The target is a DUF1659 domain-containing protein from Eubacteriaceae.

Target sequence: MAVTKKLTGQTLRMRNIKDLDDGGTKTVNRDVSKILTAATPEQIFNLANVYDGLTEIAMESAYIVTTEQLVSA

Starting nanobody (VHH), numbered sequentially along the chain: QVQLVESGGGLVQPGGSLRLSCVASGFTLSSDRIIVMGWFRQAPGKEREGLSLIRWGGPPETSYSDSVKGRFTISRDNAKNTVYLQMNSLKPEDTAVYYCVAVVLSSDGLNPYWGQGTQVTVSS

Computed backbone of the complex, before any changes:
């Protein structure tokens, strides 16, 4: 019995580093869920750049978080 | 071809209000191709800054910059392919060209499209 994977979801995770008043830092994530599964990493990065424009803190890094369903035939 | 047309800009006194509209054409509401729409602005000599974004399709999820949160409200009318920005308690520092943005999935990817801009001037 074969078990396969089916891509069912993608989330863009944008990571920022926020300076705290006491001189420390904090990692802050912003997620945009339910990105179309057909979108490529380059395409999703264009979306990340638009969202990055909402903050004065530059985006440090961006991630694709995928969700896959295990399916048995 | 995707086109965005802003309207509703103008001259207003401090403390006043304006409502901007942006109509998107060249795609349909049934395409599921629009991912988000929103608003940026650019004052003379400054970098373009994002103000607000709203998810297209499904439940509308909104995001705001700290500079406008509480004063500006984004909304949409999917049937008219239109996004709105209600701007209240306007200040002279809100003076800028306001641009509509749409991020659209097409054969070329998720690409931002920009309108020509509408001038908003807040002055006595």
């Amino acid at each position: 019995m074969a078990v396969t994977k089916k891509l069912t979801g993608q989330t863009l995770r944008m990571r920022n580093i926020k300076d705290l008043d006491d001189g420390g830092t904090k990692t802050v994530n912003r997620d945009v869920s339910k990105i179309l599964t057909a979108a490529t990493p380059e395409q999703i990065f264009n979306l990340a750049n638009v969202y990055d424009g909402l903050t004065e803190i530059a985006m440090e890094s961006a991630y694709i978080v995928t969700t896959e369903q295990l399916v048995s035939a | 071809q995707v086109q965005l047309v802003e309207s509703g800009g103008g001259l207003v006194q401090p403390g006043g209000s304006l409502r901007l509209s942006c109509v998107a054409s060249g795609f349909t509401l049934s395409s599921d191709r629009i991912i988000v729409m929103g608003w940026f602005r650019q004052a003379p000599g400054k970098e373009r800054e994002g103000l607000s974004l709203i998810r297209w399709g499904g439940p509308p999820e909104t995001s705001y910059s700290d500079s406008v949160k509480g004063r500006f409200t984004i909304s949409r009318d999917n049937a008219k392919n239109t996004v709105y920005l209600q701007m209240n308690s306007l200040k002279p520092e809100d003076t800028a060209v306001y641009y509509c943005v749409a991020v659209v999935l097409s054969s070329d990817g998720l690409n931002p499209y920009w309108g020509q801009g509408t001038q908003v001037t807040v002055s006595s």

All structures and binding changes described here were predicted by computation, and none was confirmed by measurement.

## Variant 1: L110M+N111T

As far as predicted binding went, L110M+N111T in the binder's CDR3 loop was neutral. The starting design had no reliable pose on the target, but this variant could be placed. Its flexible, hydrophobic M110 lay against target Q43 and L47 and made a backbone hydrogen bond to target N46, while T111 found no lasting partner. These contacts brought no clear advantage, so the starting design remained the reference, the best design so far and the one to which the next mutations were added.

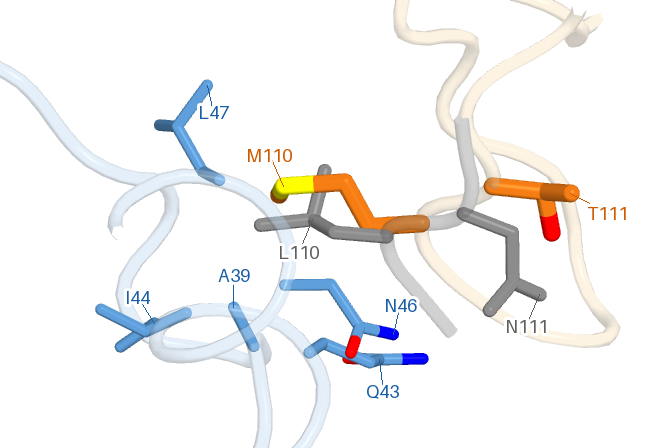
L110M+N111T, with old side chains in gray, new ones in orange, and target A39, Q43, I44, N46 and L47 in blue. In every panel, a dashed line is a polar contact in that particular model; a bond that most other predictions lack is treated as absent in the text.

## Variant 2: D108G+L110P

Compared with the reference, the binder carrying D108G+L110P showed a loss of predicted affinity. Glycine loosens a backbone and proline restricts it, so the pair may have reshaped CDR3. Neither design had a pose firm enough to check that idea.

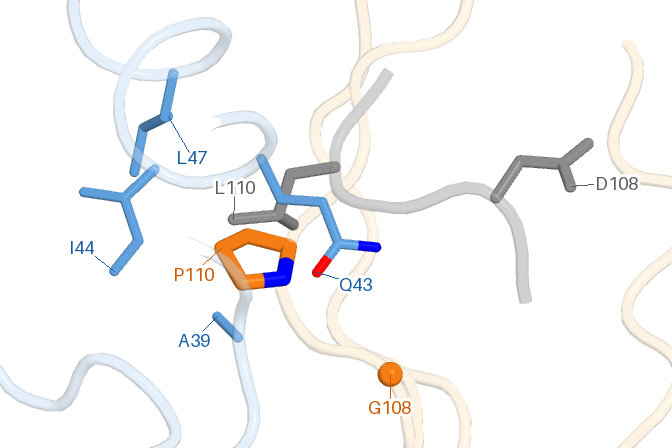
D108G+L110P near target A39, Q43, I44 and L47.

## Variant 3: V103T

With V103T in CDR3, affinity was expected to decrease. Threonine has nearly the shape of valine but trades a methyl group for a hydroxyl. There were no dependable contacts to consult, though the result suggests that polarity was unwelcome here.

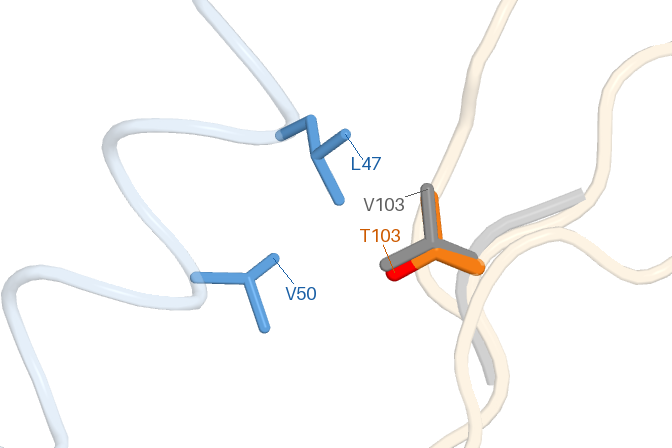
V103T beside target L47 and V50.

## Variant 4: L53W+N111I

My read on the prediction for L53W+N111I: probably a loss in affinity. The variant put a bulky ring in CDR2 and replaced a polar CDR3 amide with a hydrophobic side chain. Its pose was uncertain, and the two effects could not be separated.

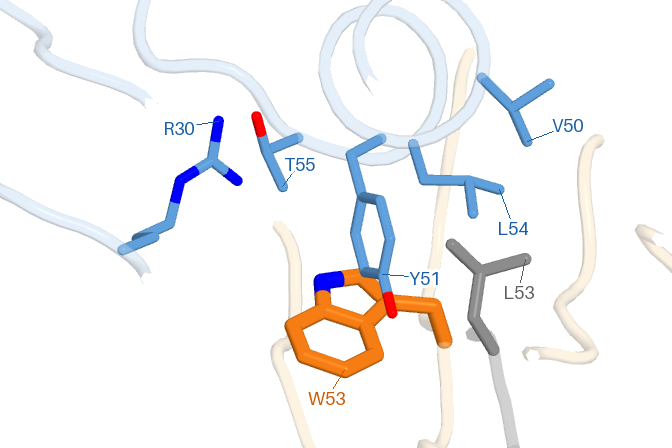
L53W among target R30, V50, Y51, L54 and T55.

## Variant 5: G57R+L105R+G109V

For binding the target, G57R+L105R+G109V was predicted to be detrimental. It added positive charge to both CDR2 and CDR3 and took a flexible glycine from each. Either charge or stiffness could have mattered, but no trustworthy pose emerged to explain the loss.

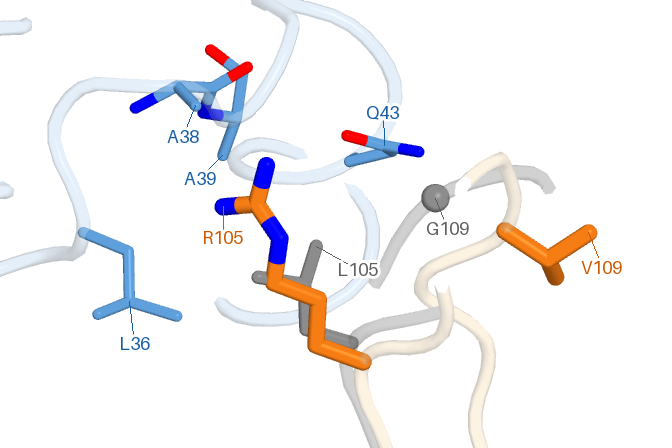
L105R+G109V with target L36, A38, A39 and Q43.

## Variant 6: V36W+L53V+N111R

Next to the reference, the binder with V36W+L53V+N111R had lower computed affinity. All three loops changed, with a much larger side chain in CDR1, a smaller one in CDR2 and a new positive charge in CDR3. The binding geometry stayed unresolved, as did the cause.

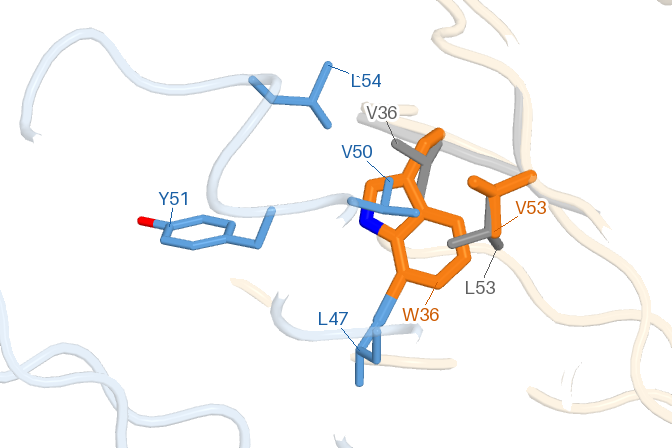
V36W+L53V near target L47, V50, Y51 and L54, with the old binder laid onto the new pose.

## Variant 7: D108E

With D108E, affinity was expected to stay put. The mutation kept the negative charge at this CDR3 position and lengthened the side chain by one carbon, perhaps too mild a change to matter. The binder still could not be placed reliably, and the reference stood.

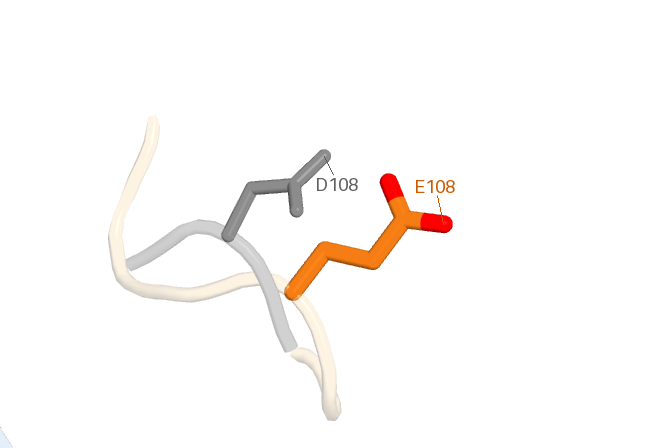
D108E, with no target residue close enough to be drawn.

## Variant 8: L53Y+R55L

The computed verdict on L53Y+R55L was a probable loss in affinity. CDR2 gained an aromatic ring at position 53 and exchanged a positive charge for a hydrophobic side chain at 55. With no settled pose, the loss could not be traced to any contact.

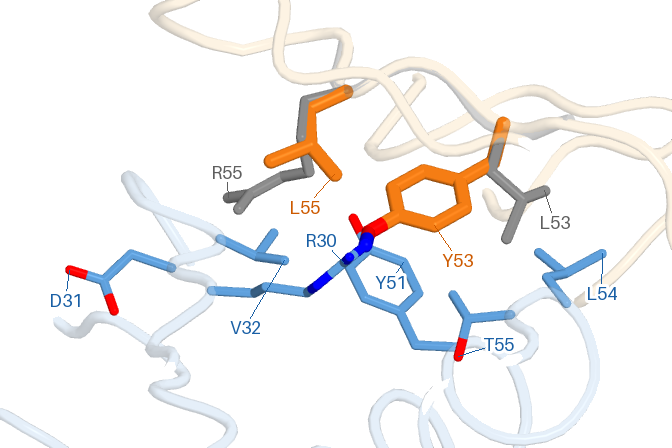
L53Y+R55L near target R30, D31, V32, Y51, L54 and T55, with the old binder superimposed on the new pose.

## Variant 9: V103L

In terms of modelled binding, V103L was detrimental. Leucine kept this CDR3 position hydrophobic while adding a carbon and moving the branch point outward. The pose remained doubtful, but a little more hydrophobic bulk was evidently not enough to help.

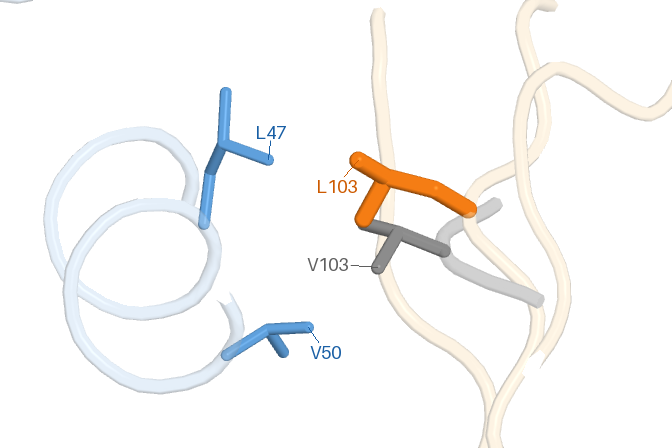
V103L beside target L47 and V50.

## Variant 10: V103L+L105K

Relative to the reference, the binder carrying V103L+L105K in CDR3 lost predicted affinity. V103L had already been unfavorable alone, and a charged lysine at 105 did not rescue it. No reliable contacts showed what the lysine itself was doing.

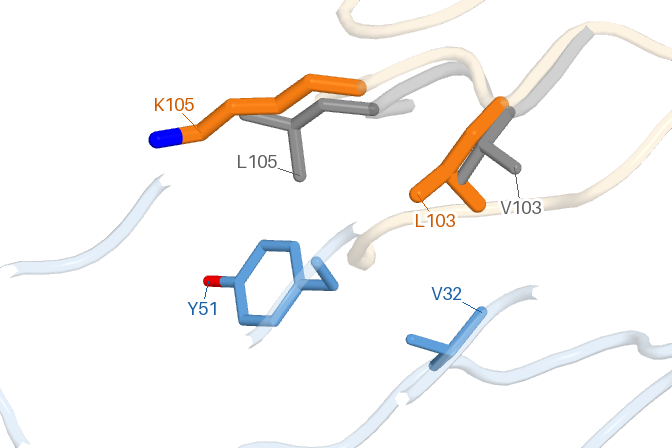
V103L+L105K with target V32 and Y51, the old binder overlaid on the new pose.

## Variant 11: L53Y

With L53Y alone, affinity was predicted to fall. Tryptophan, valine and tyrosine at this CDR2 position had all appeared in unfavorable combinations, and here the tyrosine's effect was isolated. Leucine's size and shape may suit the site better, although no firm pose backed that inference. The starting design was still the reference.

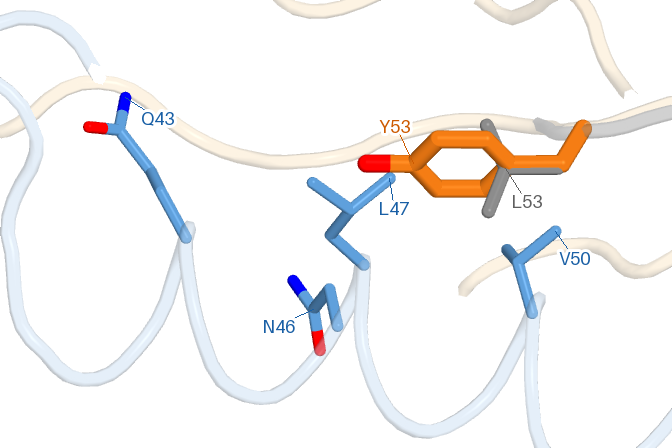
L53Y with target Q43, N46, L47 and V50, the old binder laid onto the new pose.

## Variant 12: R55Q+V103F

My read on the prediction for R55Q+V103F: probably a gain in affinity. Where the reference had no dependable pose, this variant had a defined interface. In CDR2, Q55 hydrogen-bonded to the backbone of target D31 and rested against target V32, both in a strand. In CDR3, F103 packed against L47 and V50 on a target helix.

A neutral amide is a good partner for exposed backbone, and a broad, flat ring can cover hydrophobic side chains a helical turn apart. Either mutation or both could have produced the gain. They were carried forward together in the new reference.

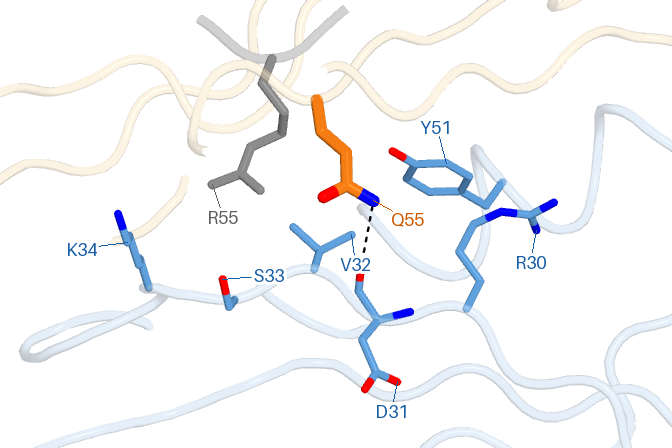
R55Q alongside target R30, D31, V32, S33, K34 and Y51.

## Variant 13: G57E+E61D+D108S

As far as computed binding went, G57E+E61D+D108S was neutral. In CDR2, neither G57 nor E61 had held a steady contact, whereas E57 grazed target K34 and D61 formed a salt bridge with target R30. In CDR3, S108 kept the backbone hydrogen bond that D108 had made to target Q43. The contacts don't explain why the new salt bridge brought no net benefit, and the reference was unchanged.

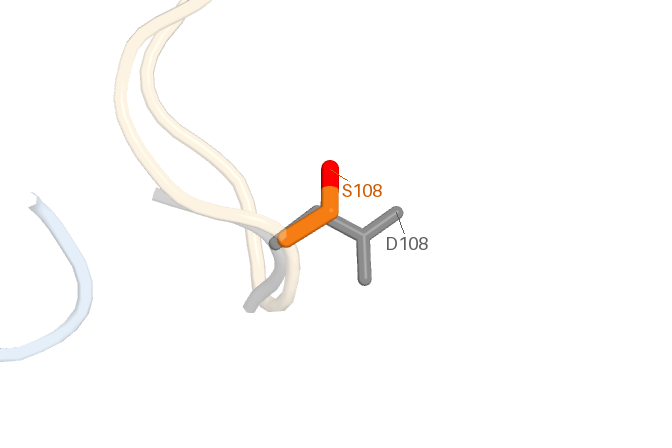
D108S, with no target residue near enough to appear.

## Variant 14: F103E+N111Q

Compared with the reference, the binder carrying F103E+N111Q in CDR3 showed a large loss of predicted affinity. F103 had covered target L47 and V50, and N111 had hydrogen-bonded to target Q43. After the mutations, the binder no longer had a reliable pose. Burying a carboxylate against hydrophobic residues is costly, which makes F103E the likelier cause, though N111Q may have contributed.

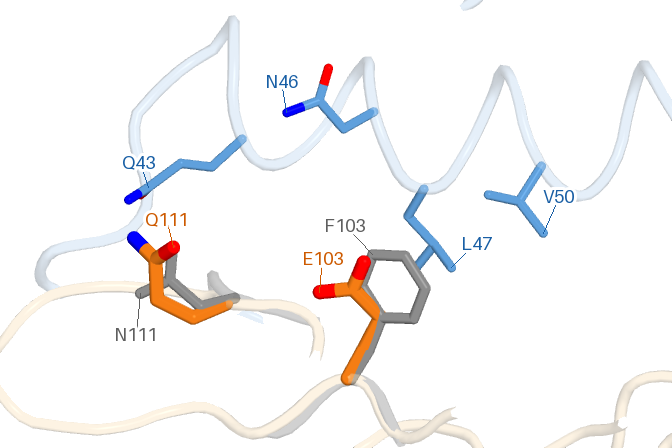
F103E+N111Q near target Q43, N46, L47 and V50, with the variant laid onto the earlier design's pose.

## Variant 15: G57E+E61D+V101L

With G57E+E61D+V101L, affinity was expected to increase. None of the replaced residues had touched the target consistently. Now the CDR2 acids formed salt bridges, E57 with target K34 and D61 with target R30, while the longer L101 in CDR3 just reached target V50.

Matching the target's positive charges plausibly helped. However, the same acids had given no net gain alongside D108S, so V101L may have added something, or D108S may have masked their benefit. All three mutations went into the new reference.

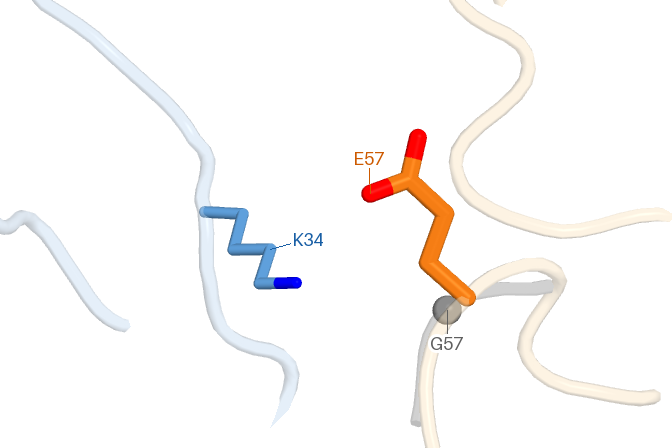
G57E next to target K34.

## Variant 16: F103L

The computed verdict on F103L was a large loss in affinity. The reference's ring had lain across target N46, L47 and V50, and with leucine in its place the pose became uncertain. This single mutation isolated the importance of F103. Since leucine had also fared worse than valine here, hydrophobicity alone seems insufficient, and the ring's flat shape and reach probably mattered.

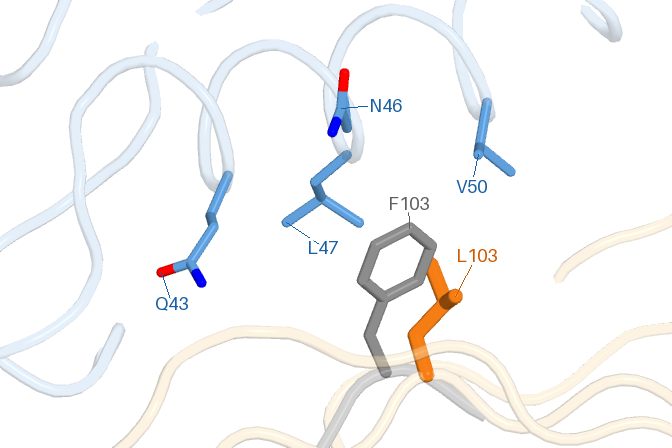
F103L facing target Q43, N46, L47 and V50.

## Variant 17: L105M

For binding the target, L105M in CDR3 was predicted to be beneficial. L105 had packed against I35 and L36 in a target loop, and M105 kept those contacts while extending to target A38 and A39. Elsewhere, binder L101 settled against target V50, and binder L110 lost contact with target I35. Methionine is longer than leucine and unbranched, which may have let it follow the loop's surface more closely. This variant became the reference.

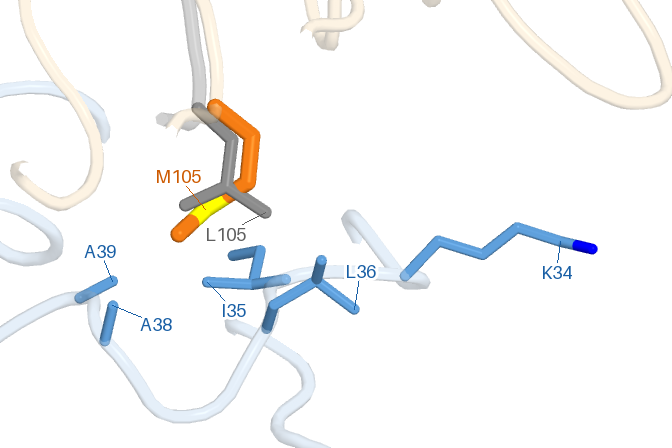
L105M along target K34, I35, L36, A38 and A39.

## Variant 18: E57G+M105L

Against the reference, the binder carrying E57G+M105L showed a loss of modelled affinity. Both mutations restored starting residues. In CDR2, E57 had only brushed target K34 in the reference, and G57 made similarly faint contact with target S33. In CDR3, L105 retained target L36 but gave up I35, A38 and A39. That lost packing is the likelier explanation, in line with the result for L105M alone, although a role for E57G cannot be excluded. Neither reversion was kept.

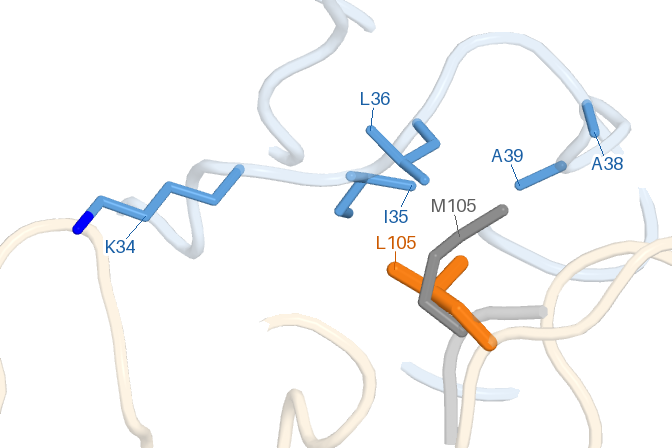
M105L with target K34, I35, L36, A38 and A39.

## What this target wants from a binder

The best design overall was variant 17, which carried R55Q+G57E+E61D+V101L+V103F+L105M. It had a confidently modelled interface and was predicted to bind far better than the starting nanobody.

Final sequence: QVQLVESGGGLVQPGGSLRLSCVASGFTLSSDRIIVMGWFRQAPGKEREGLSLIQWEGPPDTSYSDSVKGRFTISRDNAKNTVYLQMNSLKPEDTAVYYCLAFVMSSDGLNPYWGQGTQVTVSS

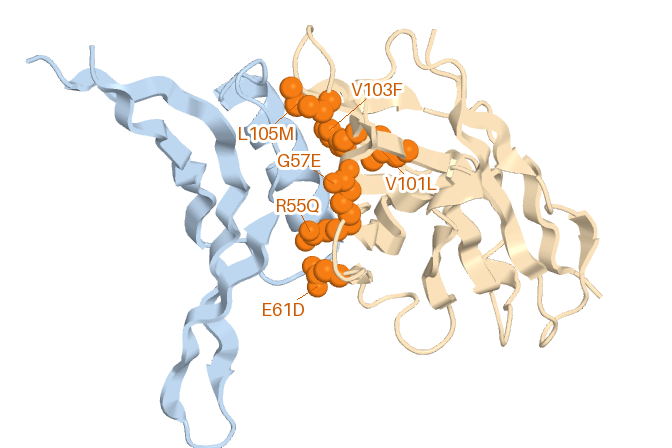
The whole final complex, with the target in pale blue, the binder in pale orange and the side chains that differ from the start as orange spheres.

Above all, the predictions favor hydrophobic cover for the target's helical surface at L47, V50, Y51 and L54. Phenylalanine at binder position 103 has the strongest support, lying across target N46, L47 and V50. Binder V36, F40, L53 and L101 fill out that cover, with framework S63 and S65 against target Y51 and L54, respectively. Binder L110 extends the packing to target I44, and both it and D108 make backbone hydrogen bonds to target Q43. Nearby, the target loop from I35 to A39 favors a long, flexible, nonpolar side chain at binder position 105, where methionine outperformed leucine.

Along the target strand from R30 to V32, the predictions favor polar partners: a glutamine at binder position 55 for the backbone of target D31, and an aspartate at 61 for target R30, supported by hydrogen bonds from binder T62 and S63. Neither of those mutations was tested alone. The case for binder E57 is weaker, because its salt bridge to target K34 did not persist. Binder D66 sits close to the like-charged target E56, a possible liability that went untested.

The predictions argue against leucine or threonine at binder position 103, probably glutamate there too, and tyrosine at 53. Other replacements for L53, positive charges at 105 and the glycine and proline pair at 108 and 110 also look best avoided, though they appeared only in combinations. The favored binder keeps an aromatic ring on the target's helix, a methionine along its loop, and polar or acidic side chains facing its strand.